Q: The target is the flavin reductase like domain-containing protein from Chloroflexota.
Target sequence: MLNENDGLRQVMRNWASGVTIVTAAAESIHHGMTVSSFTSISLQPPQVLVSLEKTSRTHELAQRSGYFGITILAQDQEAISDRFAGRISTMNENRFEGLAIETLTSGAPFIIGGLAYLDCHIVHTYDSGTHTLFIGEVIAMRTAQTGQPLLYYDREYRTLG
Starting nanobody, numbered straight along the chain: QVQLQESGGGLVQPGGSLRLSCSASGSISSPRLMGWYRQALGKQRELVANININGNPYYIDSVKGRFTISRDNAKNMVYLQMNSLKPEDTAVYFCNARVIRRSRYSTIEEYWGQGTQVTVSS

In silico complex, binder last:
């Protein structure tokens, strides 16, 4: 019988996903975090879902502003993913240092170099233990460039073959 | 053009209660986000609470459990019930509304009221 935490961690190594950076800004402060728990919900209305840990700075800023942004990462952005996952300790105080960013409508920062941007206003939140599920209605979006996505599978970054 | 009008401010004793109201008038569909900010003398304006169109509220830590935000979408009203008031709650309270204008590119229009004074006696 699998240990609950270890068992789920092992099972989820079989789930392949794209990689996103979820961002938010409020009161002249911004932050972001790497998120693979992103999904599209519907086209009409245009809605997406992300799951954010309640203790994260991004969670707080999204709640304060009422908005969040999503950057879908390109295959050459592994370093960005590691940085926003907190794996580069010298940059955790300012994860955006040295990065070019842009905004669309909400003021959430989007990382230049990503494939696509989704700017979302929060329409629902649901308490889910250590996390809050955020359902966002997409209020602005852009396909920023053509290219192949960064993938995550079996605890490694992958690319399309 | 949208105008926001606050009411319900005043002078109260510590431990007392006030209820702030804000109405939005003009050519406006229901704002996607409404909220209350406050500005104490010599300080920057800070968020107190906001509430989205589906009634999900958010509160800053210093007011959780004492303040309750609510809204009436049909009347374009937002309310802030303030209980157990403390001297540090003394401030001008401003209503805020954010409206999404759908066009070729969606934009966010932000509106502010003129403010209502809340004073909690020391």
């Amino acid at each position: 019988m699998l240990n609950e935490n270890d068992g789920l961690r092992q099972v989820m190594r079989n789930w392949a996903s794209g990689v996103t950076i979820v961002t938010a800004a409020a009161e002249s402060i911004h932050h972001g975090m790497t998120v693979s728990s992103f999904t599209s919900i519907s086209l009409q209305p245009p809605q997406v879902l992300v799951s954010l840990e309640k203790t994260s700075r991004t969670h707080e800023l999204a709640q304060r502003s009422g908005y969040f942004g999503i950057t879908i990462l390109a295959q050459d952005q592994e370093a960005i993913s590691d940085r926003f996952a907190g794996r580069i300790s010298t940059m955790n105080e300012n994860r955006f240092e040295g990065l070019a960013i842009e905004t669309l409508t909400s003021g959430a920062p989007f990382i230049i170099g990503g494939l696509a941007y989704l700017d979302c206003h929060i329409v629902h939140t649901y308490d889910s233990g250590t996390h809050t599920l955020f359902i966002g209605e997409v209020i602005a979006m852009r396909t920023a460039q053509t290219g192949q996505p960064l993938l995550y599978y079996d605890r490694e970054y992958r690319t399309l073959g | 053009q949208v105008q926001l009008q606050e009411s319900g401010g005043g002078l109260v004793q510590p431990g007392g209660s006030l209820r702030l109201s804000c109405s939005a008038s003009g050519s406006i569909s229901s704002p996607r986000l409404m909220g209350w900010y406050r500005q104490a003398l010599g300080k920057q304006r800070e968020l107190v609470a906001n509430i989205n169109i589906n009634g999900n509220p958010y509160y800053i830590d210093s007011v959780k459990g004492r303040f309750t935000i609510s809204r009436d979408n049909a009347k374009n009203m937002v309310y802030l019930q303030m209980n157990s008031l403390k001297p540090e709650d003394t401030a001008v309270y401003f209503c805020n509304a954010r409206v999404i204008r759908r066009s070729r590119y969606s934009t966010i229009e932000e509106y502010w009221g003129q403010g209502t004074q809340v004073t909690v006696s020391s």
Every structure and outcome discussed here is computed, and none is a measured affinity. The first round combines p.Arg32Tyr, p.Asn50Asp, p.Ile100Leu and p.Ile108Asn. In the binder, Arg32 lies on the target's His121 and forms a salt bridge with its Glu137; the Asn50 side chain hydrogen-bonds to the backbone of Arg64; Ile100 covers His121 and Ile139; Ile108 nestles among Tyr67, Thr105, Ser106 and Ile139. What are the four likely to do to binding?

A: Likely diminish it, and by a wide margin in the predictions, so the starting design remains the best design so far. The model finds no reliable placement for the new side chains. One plausible contributor is Asn108, a polar group where a greasy one sat, but the four can't be separated.

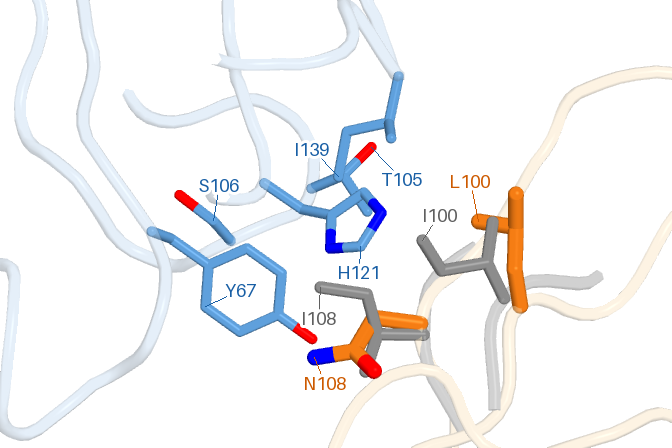
Old side chains in gray, p.Ile108Asn and p.Ile100Leu in orange, and the target's Tyr67, Thr105, Ser106, His121 and Ile139 in blue, with the variant laid onto the earlier pose. Dashes in these pictures mark polar contacts in a single prediction; only those that persist from model to model count as bonds in the text.

Q: Next come p.Asn50Leu and p.Tyr58Val, both in CDR2. Asn50 holds the backbone of the target's Arg64, and Tyr58 rests on Gln63 and Arg64. After these, does the binder bind the target more or less avidly?

A: Less avidly, it seems, with a large predicted drop; the starting design is kept. No trustworthy contacts emerge for either residue. Leucine's side chain cannot hydrogen-bond as asparagine's does, which may be part of it, though the valine could matter as much.

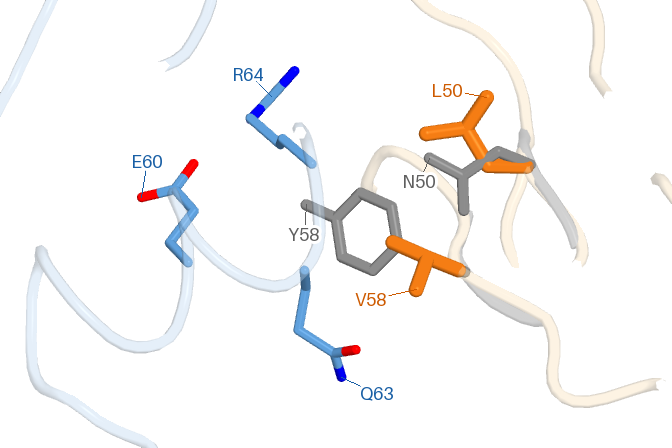
p.Tyr58Val and p.Asn50Leu laid onto the earlier pose, with the target's Glu60, Gln63 and Arg64.

Q: One mutation now, p.Ser106Leu in CDR3. Ser106 hydrogen-bonds through its own backbone to the target's Thr105 and through its side chain to the backbone of Ile139, which it also touches. Determine whether binding rises.

A: No, it is predicted to fall, and steeply, so serine stays. The leucine's position is too uncertain to read. Since this mutation stands alone, the loss belongs to it; leucine's greater bulk in a close-fitting spot is a likely reason.

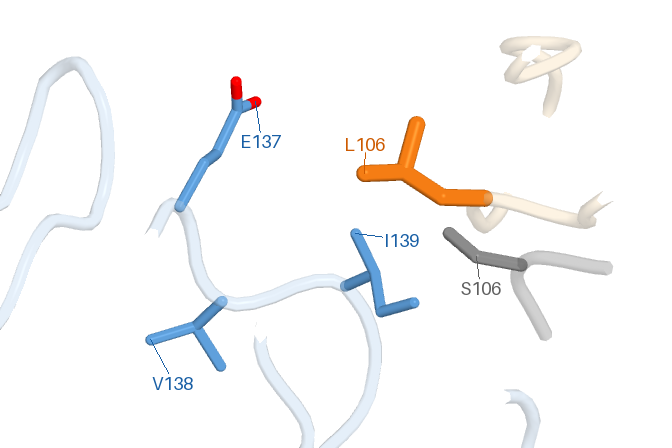
p.Ser106Leu beside the target's Glu137, Val138 and Ile139.

Q: What's the pair p.Asn56Phe and p.Arg102Lys likely to do to binding? Asn56, in CDR2, reaches the backbone of the target's Thr125 with its side chain. Arg102, in CDR3, makes a salt bridge with Glu137.

A: Likely diminish it, again by a lot in the predictions, and the pair is dropped. The interface can't be modelled with confidence. Lysine keeps the positive charge, whereas phenylalanine has no side-chain group to hydrogen-bond to that backbone, so position 56 is the easier suspect, without proof.

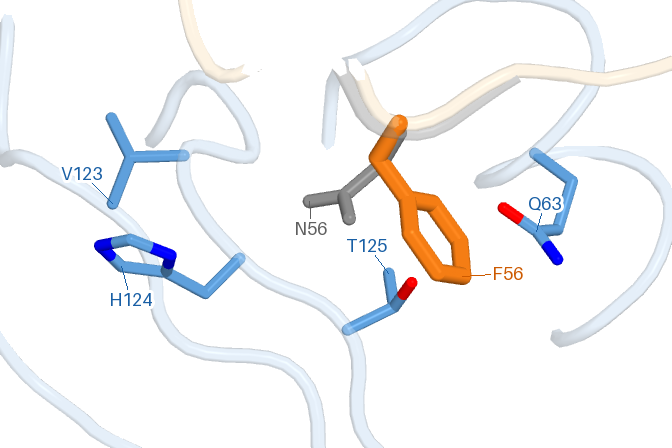
p.Asn56Phe laid onto the earlier pose, near the target's Gln63, Val123, His124 and Thr125.

Q: This round has p.Asn50Arg, p.Asn52Leu, p.Asn56Ser and p.Arg102Lys. The three asparagines hydrogen-bond through their side chains to the target's backbone, at Arg64, Val123 and Thr125 respectively, and Arg102 pairs with Glu137. Is binding more or less avid afterwards?

A: Less avid, it seems, and the predicted loss is large; nothing is carried forward. None of the replacements has a dependable pose. Leu52 can't supply the side-chain hydrogen bond that Asn52 gave, a likely cost among four changes.

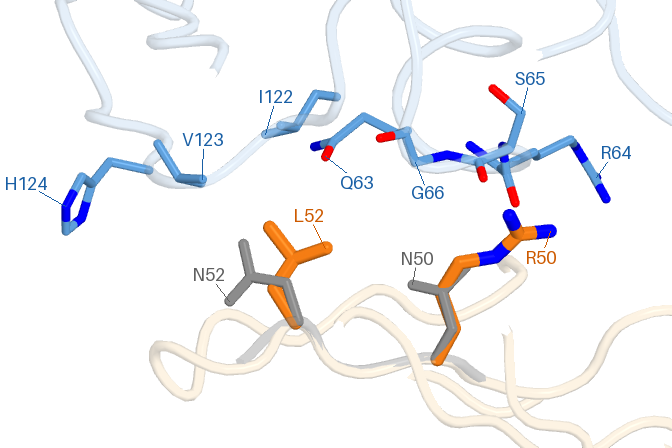
p.Asn52Leu and p.Asn50Arg laid onto the earlier pose, with the target's Gln63, Arg64, Ser65, Gly66, Ile122, Val123 and His124.

Q: Take position 52 alone, then: p.Asn52Thr, replacing the side chain that bonds to the backbone of the target's Val123. Determine whether binding rises.

A: No, it falls far in the predictions, and Asn52 stays. The model can't place the threonine convincingly. Threonine is polar too, so polarity alone seems insufficient; the missing amide group is the probable reason.

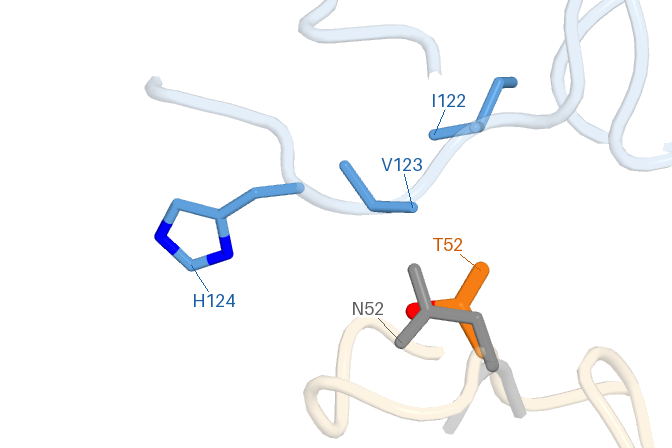
p.Asn52Thr near the target's Ile122, Val123 and His124.

Q: What's p.Ile108Leu likely to do to binding? Ile108 in CDR3 sits against the target's Tyr67, Thr105, Ser106 and Ile139.

A: Likely diminish it, a clear predicted loss though not among the largest. Isoleucine is kept. Leucine's contacts are unresolved. The two side chains are equally greasy and contain the same atoms, so the difference probably lies in where they branch.

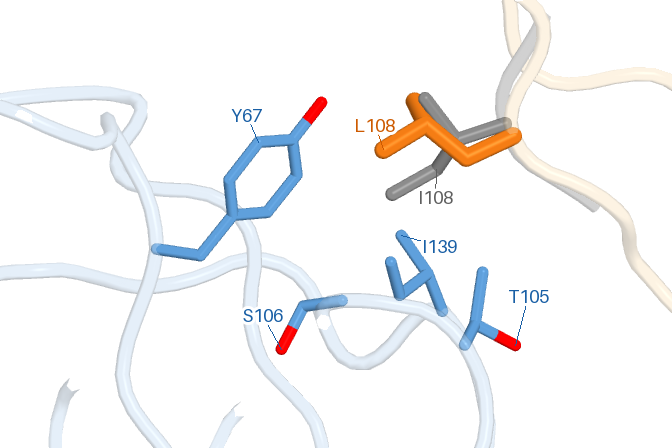
p.Ile108Leu with the target's Tyr67, Thr105, Ser106 and Ile139.

Q: Now p.Arg32Asp with p.Arg98Lys. Arg32 in CDR1 touches the target's His121 and forms a salt bridge with Glu137. Arg98 in CDR3 lies on Tyr67, and its side chain hydrogen-bonds to the backbone of Ser65. Does the binder bind more or less avidly?

A: More avidly, it seems, and by a large predicted margin. This becomes the best design so far. Asp32 still touches His121 but gives up the salt bridge, while Lys98 keeps both of the arginine's contacts. Those contacts don't explain the gain. Aspartate's negative charge may suit the histidine, but the two mutations came together.

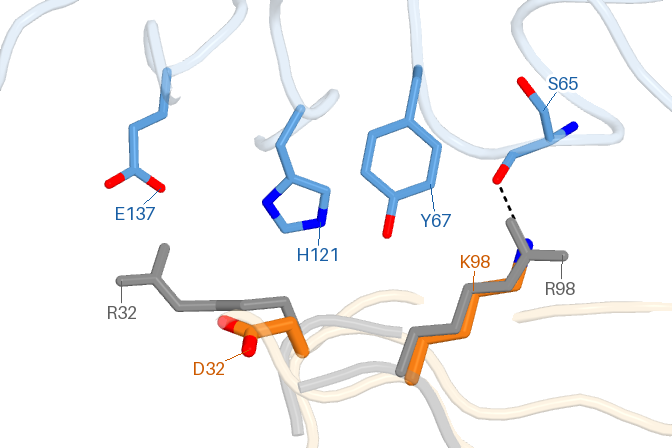
p.Arg98Lys and p.Arg32Asp with the target's Ser65, Tyr67, His121 and Glu137.

Q: Building on that design: p.Asp32Leu, p.Asn56Gln, p.Lys98Leu and p.Ser106Phe. Asp32 touches the target's His121; Asn56 now touches His124 as well as holding the backbone of Thr125; Lys98 serves Ser65 and Tyr67; Ser106 bonds to Thr105 and Ile139. Determine whether binding rises.

A: No, it is expected to fall heavily, so all four are discarded. No clear set of new contacts appears. Phenylalanine is much larger than serine, and leucine already fared badly at 106, so bulk there is a fair suspicion, though not an isolated cause.

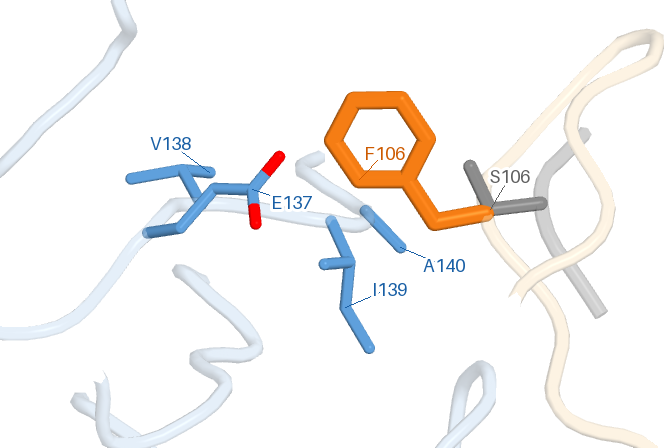
p.Ser106Phe laid onto the earlier pose, with the target's Glu137, Val138, Ile139 and Ala140.

Q: What's p.Asn56Asp likely to do to binding, given that Asn56 touches the target's His124 and hydrogen-bonds to the backbone of Thr125?

A: Likely enhance it, a plain predicted gain, and Asp56 is carried forward. It keeps the same contacts as Asn56, so they don't account for the improvement. The added negative charge beside His124 may help.

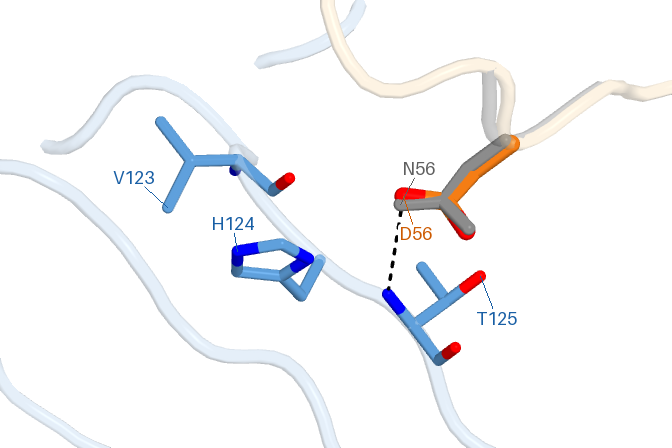
p.Asn56Asp beside the target's Val123, His124 and Thr125.

Q: Four more: p.Asp32Glu, p.Ile100Val, p.Ser106Trp and p.Thr107Pro. Asp32 meets the target's His121, Ile100 covers His121 and Ile139, Ser106 bonds to Thr105 and Ile139, and Thr107 only grazes Thr105. More or less avid?

A: Less avid, it seems, by a large predicted margin; the best design so far is unchanged. The modelled interface is too unsure to list new contacts. Tryptophan is another bulky group at 106, a likely contributor, but the round can't assign blame.

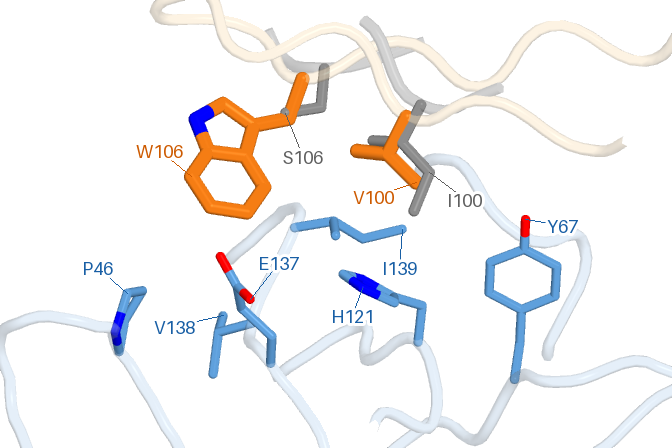
p.Ser106Trp and p.Ile100Val with the target's Pro46, Tyr67, His121, Glu137, Val138 and Ile139.

Q: Back to position 52, with p.Asn52Asp. The Asn52 side chain now hydrogen-bonds to the backbone of both Ile122 and Val123 in the target. Determine whether binding rises.

A: No, it falls sharply in the predictions, and asparagine stays. The aspartate has no settled pose. It is nearly the same size as asparagine but swaps the amide for a negative charge, which probably spoils the match with this stretch of backbone.

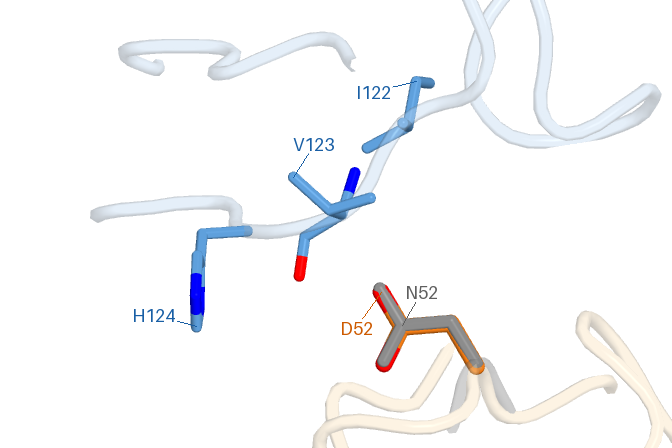
p.Asn52Asp laid onto the earlier pose, near the target's Ile122, Val123 and His124.

Q: What are p.Pro57Thr, p.Lys98His, p.Ser103Gly and p.Ser106Pro likely to do together? Pro57 just grazes the target's Gln63; Lys98 bonds to the backbone of Ser65 and lies on Tyr67; Ser103 has no lasting contact; Ser106 bonds to Thr105 and Ile139.

A: Likely enhance binding, a plain predicted gain, and all four are carried forward. His98 trades the Ser65 bond for one to Tyr67, which it still covers. Pro106 loses serine's hydrogen bonds but touches Ile139 and Ala140. Thr57 and Gly103 change little directly, while the unchanged Asp56 gains contact and a further hydrogen bond with Thr125. An aromatic histidine against Tyr67 may help, but no single mutation earns the credit.

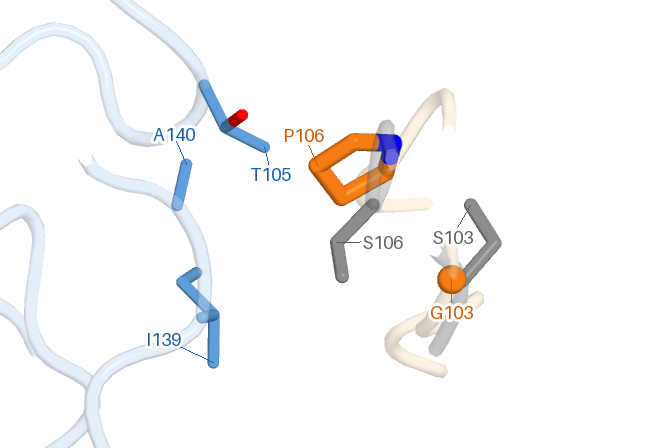
p.Ser106Pro and p.Ser103Gly with the target's Thr105, Ile139 and Ala140.

Q: Now p.Asn50Arg, p.Thr57Val, p.Arg102Lys and p.Ile108Val. Asn50 bonds to the backbone of the target's Gln63 and Arg64, Thr57 grazes Gln63, Arg102 touches and salt-bridges Glu137, and Ile108 fills the space by Tyr67, Thr105, Ser106 and Ile139. More or less avid?

A: Less avid, it seems, with a large predicted loss, so none is kept. Arg50 retains its backbone bonds and Lys102 its salt bridge, though with less contact. Val57 loses its graze, and Val108 no longer reaches Ser106 or Ile139. Asp32 also leaves His121, and Asp56 stops resting on Thr125. Valine's smaller size fits the thinner contact at 108, but the causes remain mixed.

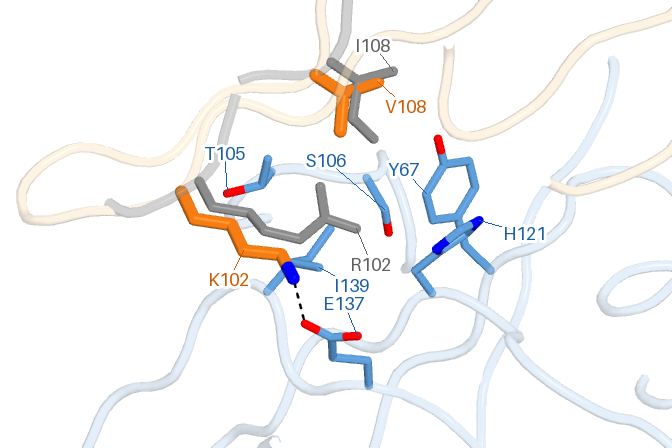
p.Ile108Val and p.Arg102Lys with the target's Tyr67, Thr105, Ser106, His121, Glu137 and Ile139.

Q: Determine whether binding rises after p.Asn52Tyr and p.Ile100His. Asn52 holds the backbone of the target's Ile122 and Val123, and Ile100 covers His121 and Ile139.

A: No, a steep fall is predicted, and both are rejected. Neither new side chain is placed reliably. Tyrosine lacks asparagine's amide and is far larger, a likely problem at 52, but the histidine may share the blame.

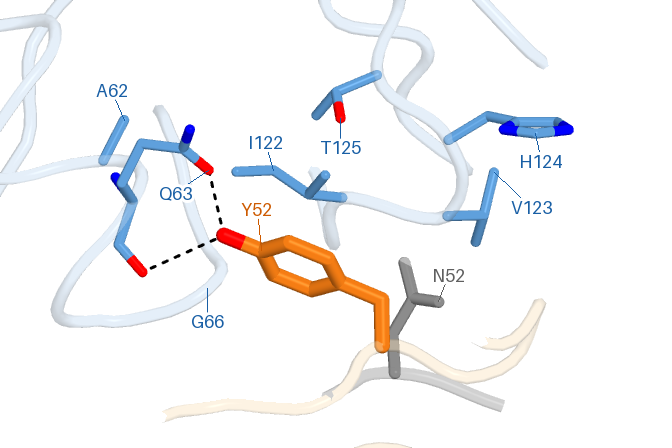
p.Asn52Tyr with the target's Ala62, Gln63, Gly66, Ile122, Val123, His124 and Thr125.

Q: What's p.Ile100Trp alone likely to do, where Ile100 touches the target's His121 and Ile139?

A: Likely diminish binding, by a large predicted margin, so isoleucine stays. Trp100 keeps Ile139 but exchanges His121 for Glu137. Nearby, Asn52 loses its bond to Ile122 and Pro106 its contact with Ala140. Tryptophan's size probably disturbs the neighbouring fit.

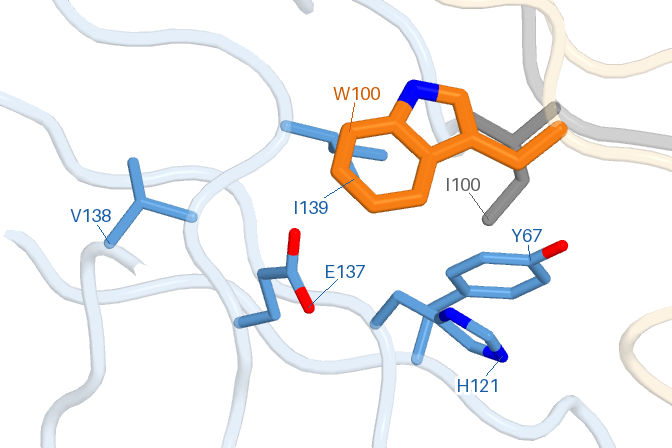
p.Ile100Trp with the target's Tyr67, His121, Glu137, Val138 and Ile139.

Q: Which design finishes best, and what does this target want from a binder?

A: The best is the one that gained Thr57, His98, Gly103 and Pro106, on top of Asp32 and Asp56. It is predicted to bind far better than the start.
Final sequence: QVQLQESGGGLVQPGGSLRLSCSASGSISSPDLMGWYRQALGKQRELVANININGDTYYIDSVKGRFTISRDNAKNMVYLQMNSLKPEDTAVYFCNAHVIRRGRYPTIEEYWGQGTQVTVSS

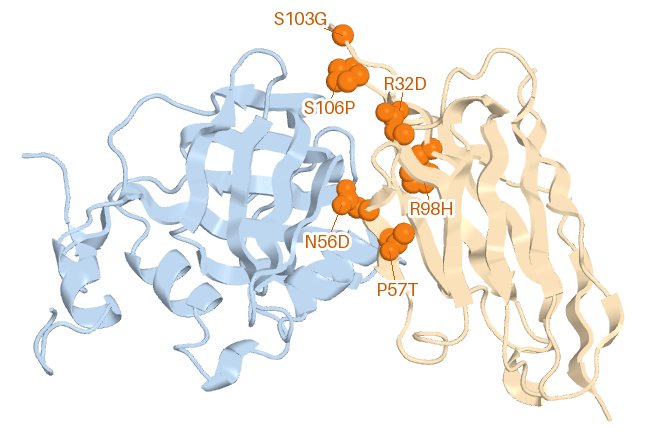
The whole final complex, target in pale blue and binder in pale orange, with side chains that differ from the start as orange spheres.

Q: And position by position?

A: The predictions favor an asparagine at 52, where its side chain holds the backbone of the target's Ile122 and Val123; threonine and aspartate each fail there alone. At 56 they favor aspartate, beside His124 and Thr125. So the same acidic swap helps at one position and hurts at another close by.

Positions 100 and 108 favor isoleucine against the target's greasy patch around Ile139. Tryptophan alone fails at 100 and leucine alone at 108, so greasiness without the right shape isn't enough. Position 106 favors something compact: leucine alone fails, and proline appears in a winning group.

Other lessons are less certain. Asp32 by His121 and His98 on Tyr67 both arrived in winning groups. Asn50, Tyr58 and Arg102, which faces Glu137, were replaced only in losing groups, so keeping them is the cautious choice. Leu47 and Asn54 touch the target too, but were never varied. What to avoid, then, is bulk at 106 or 100, and any loss of the amide at 52.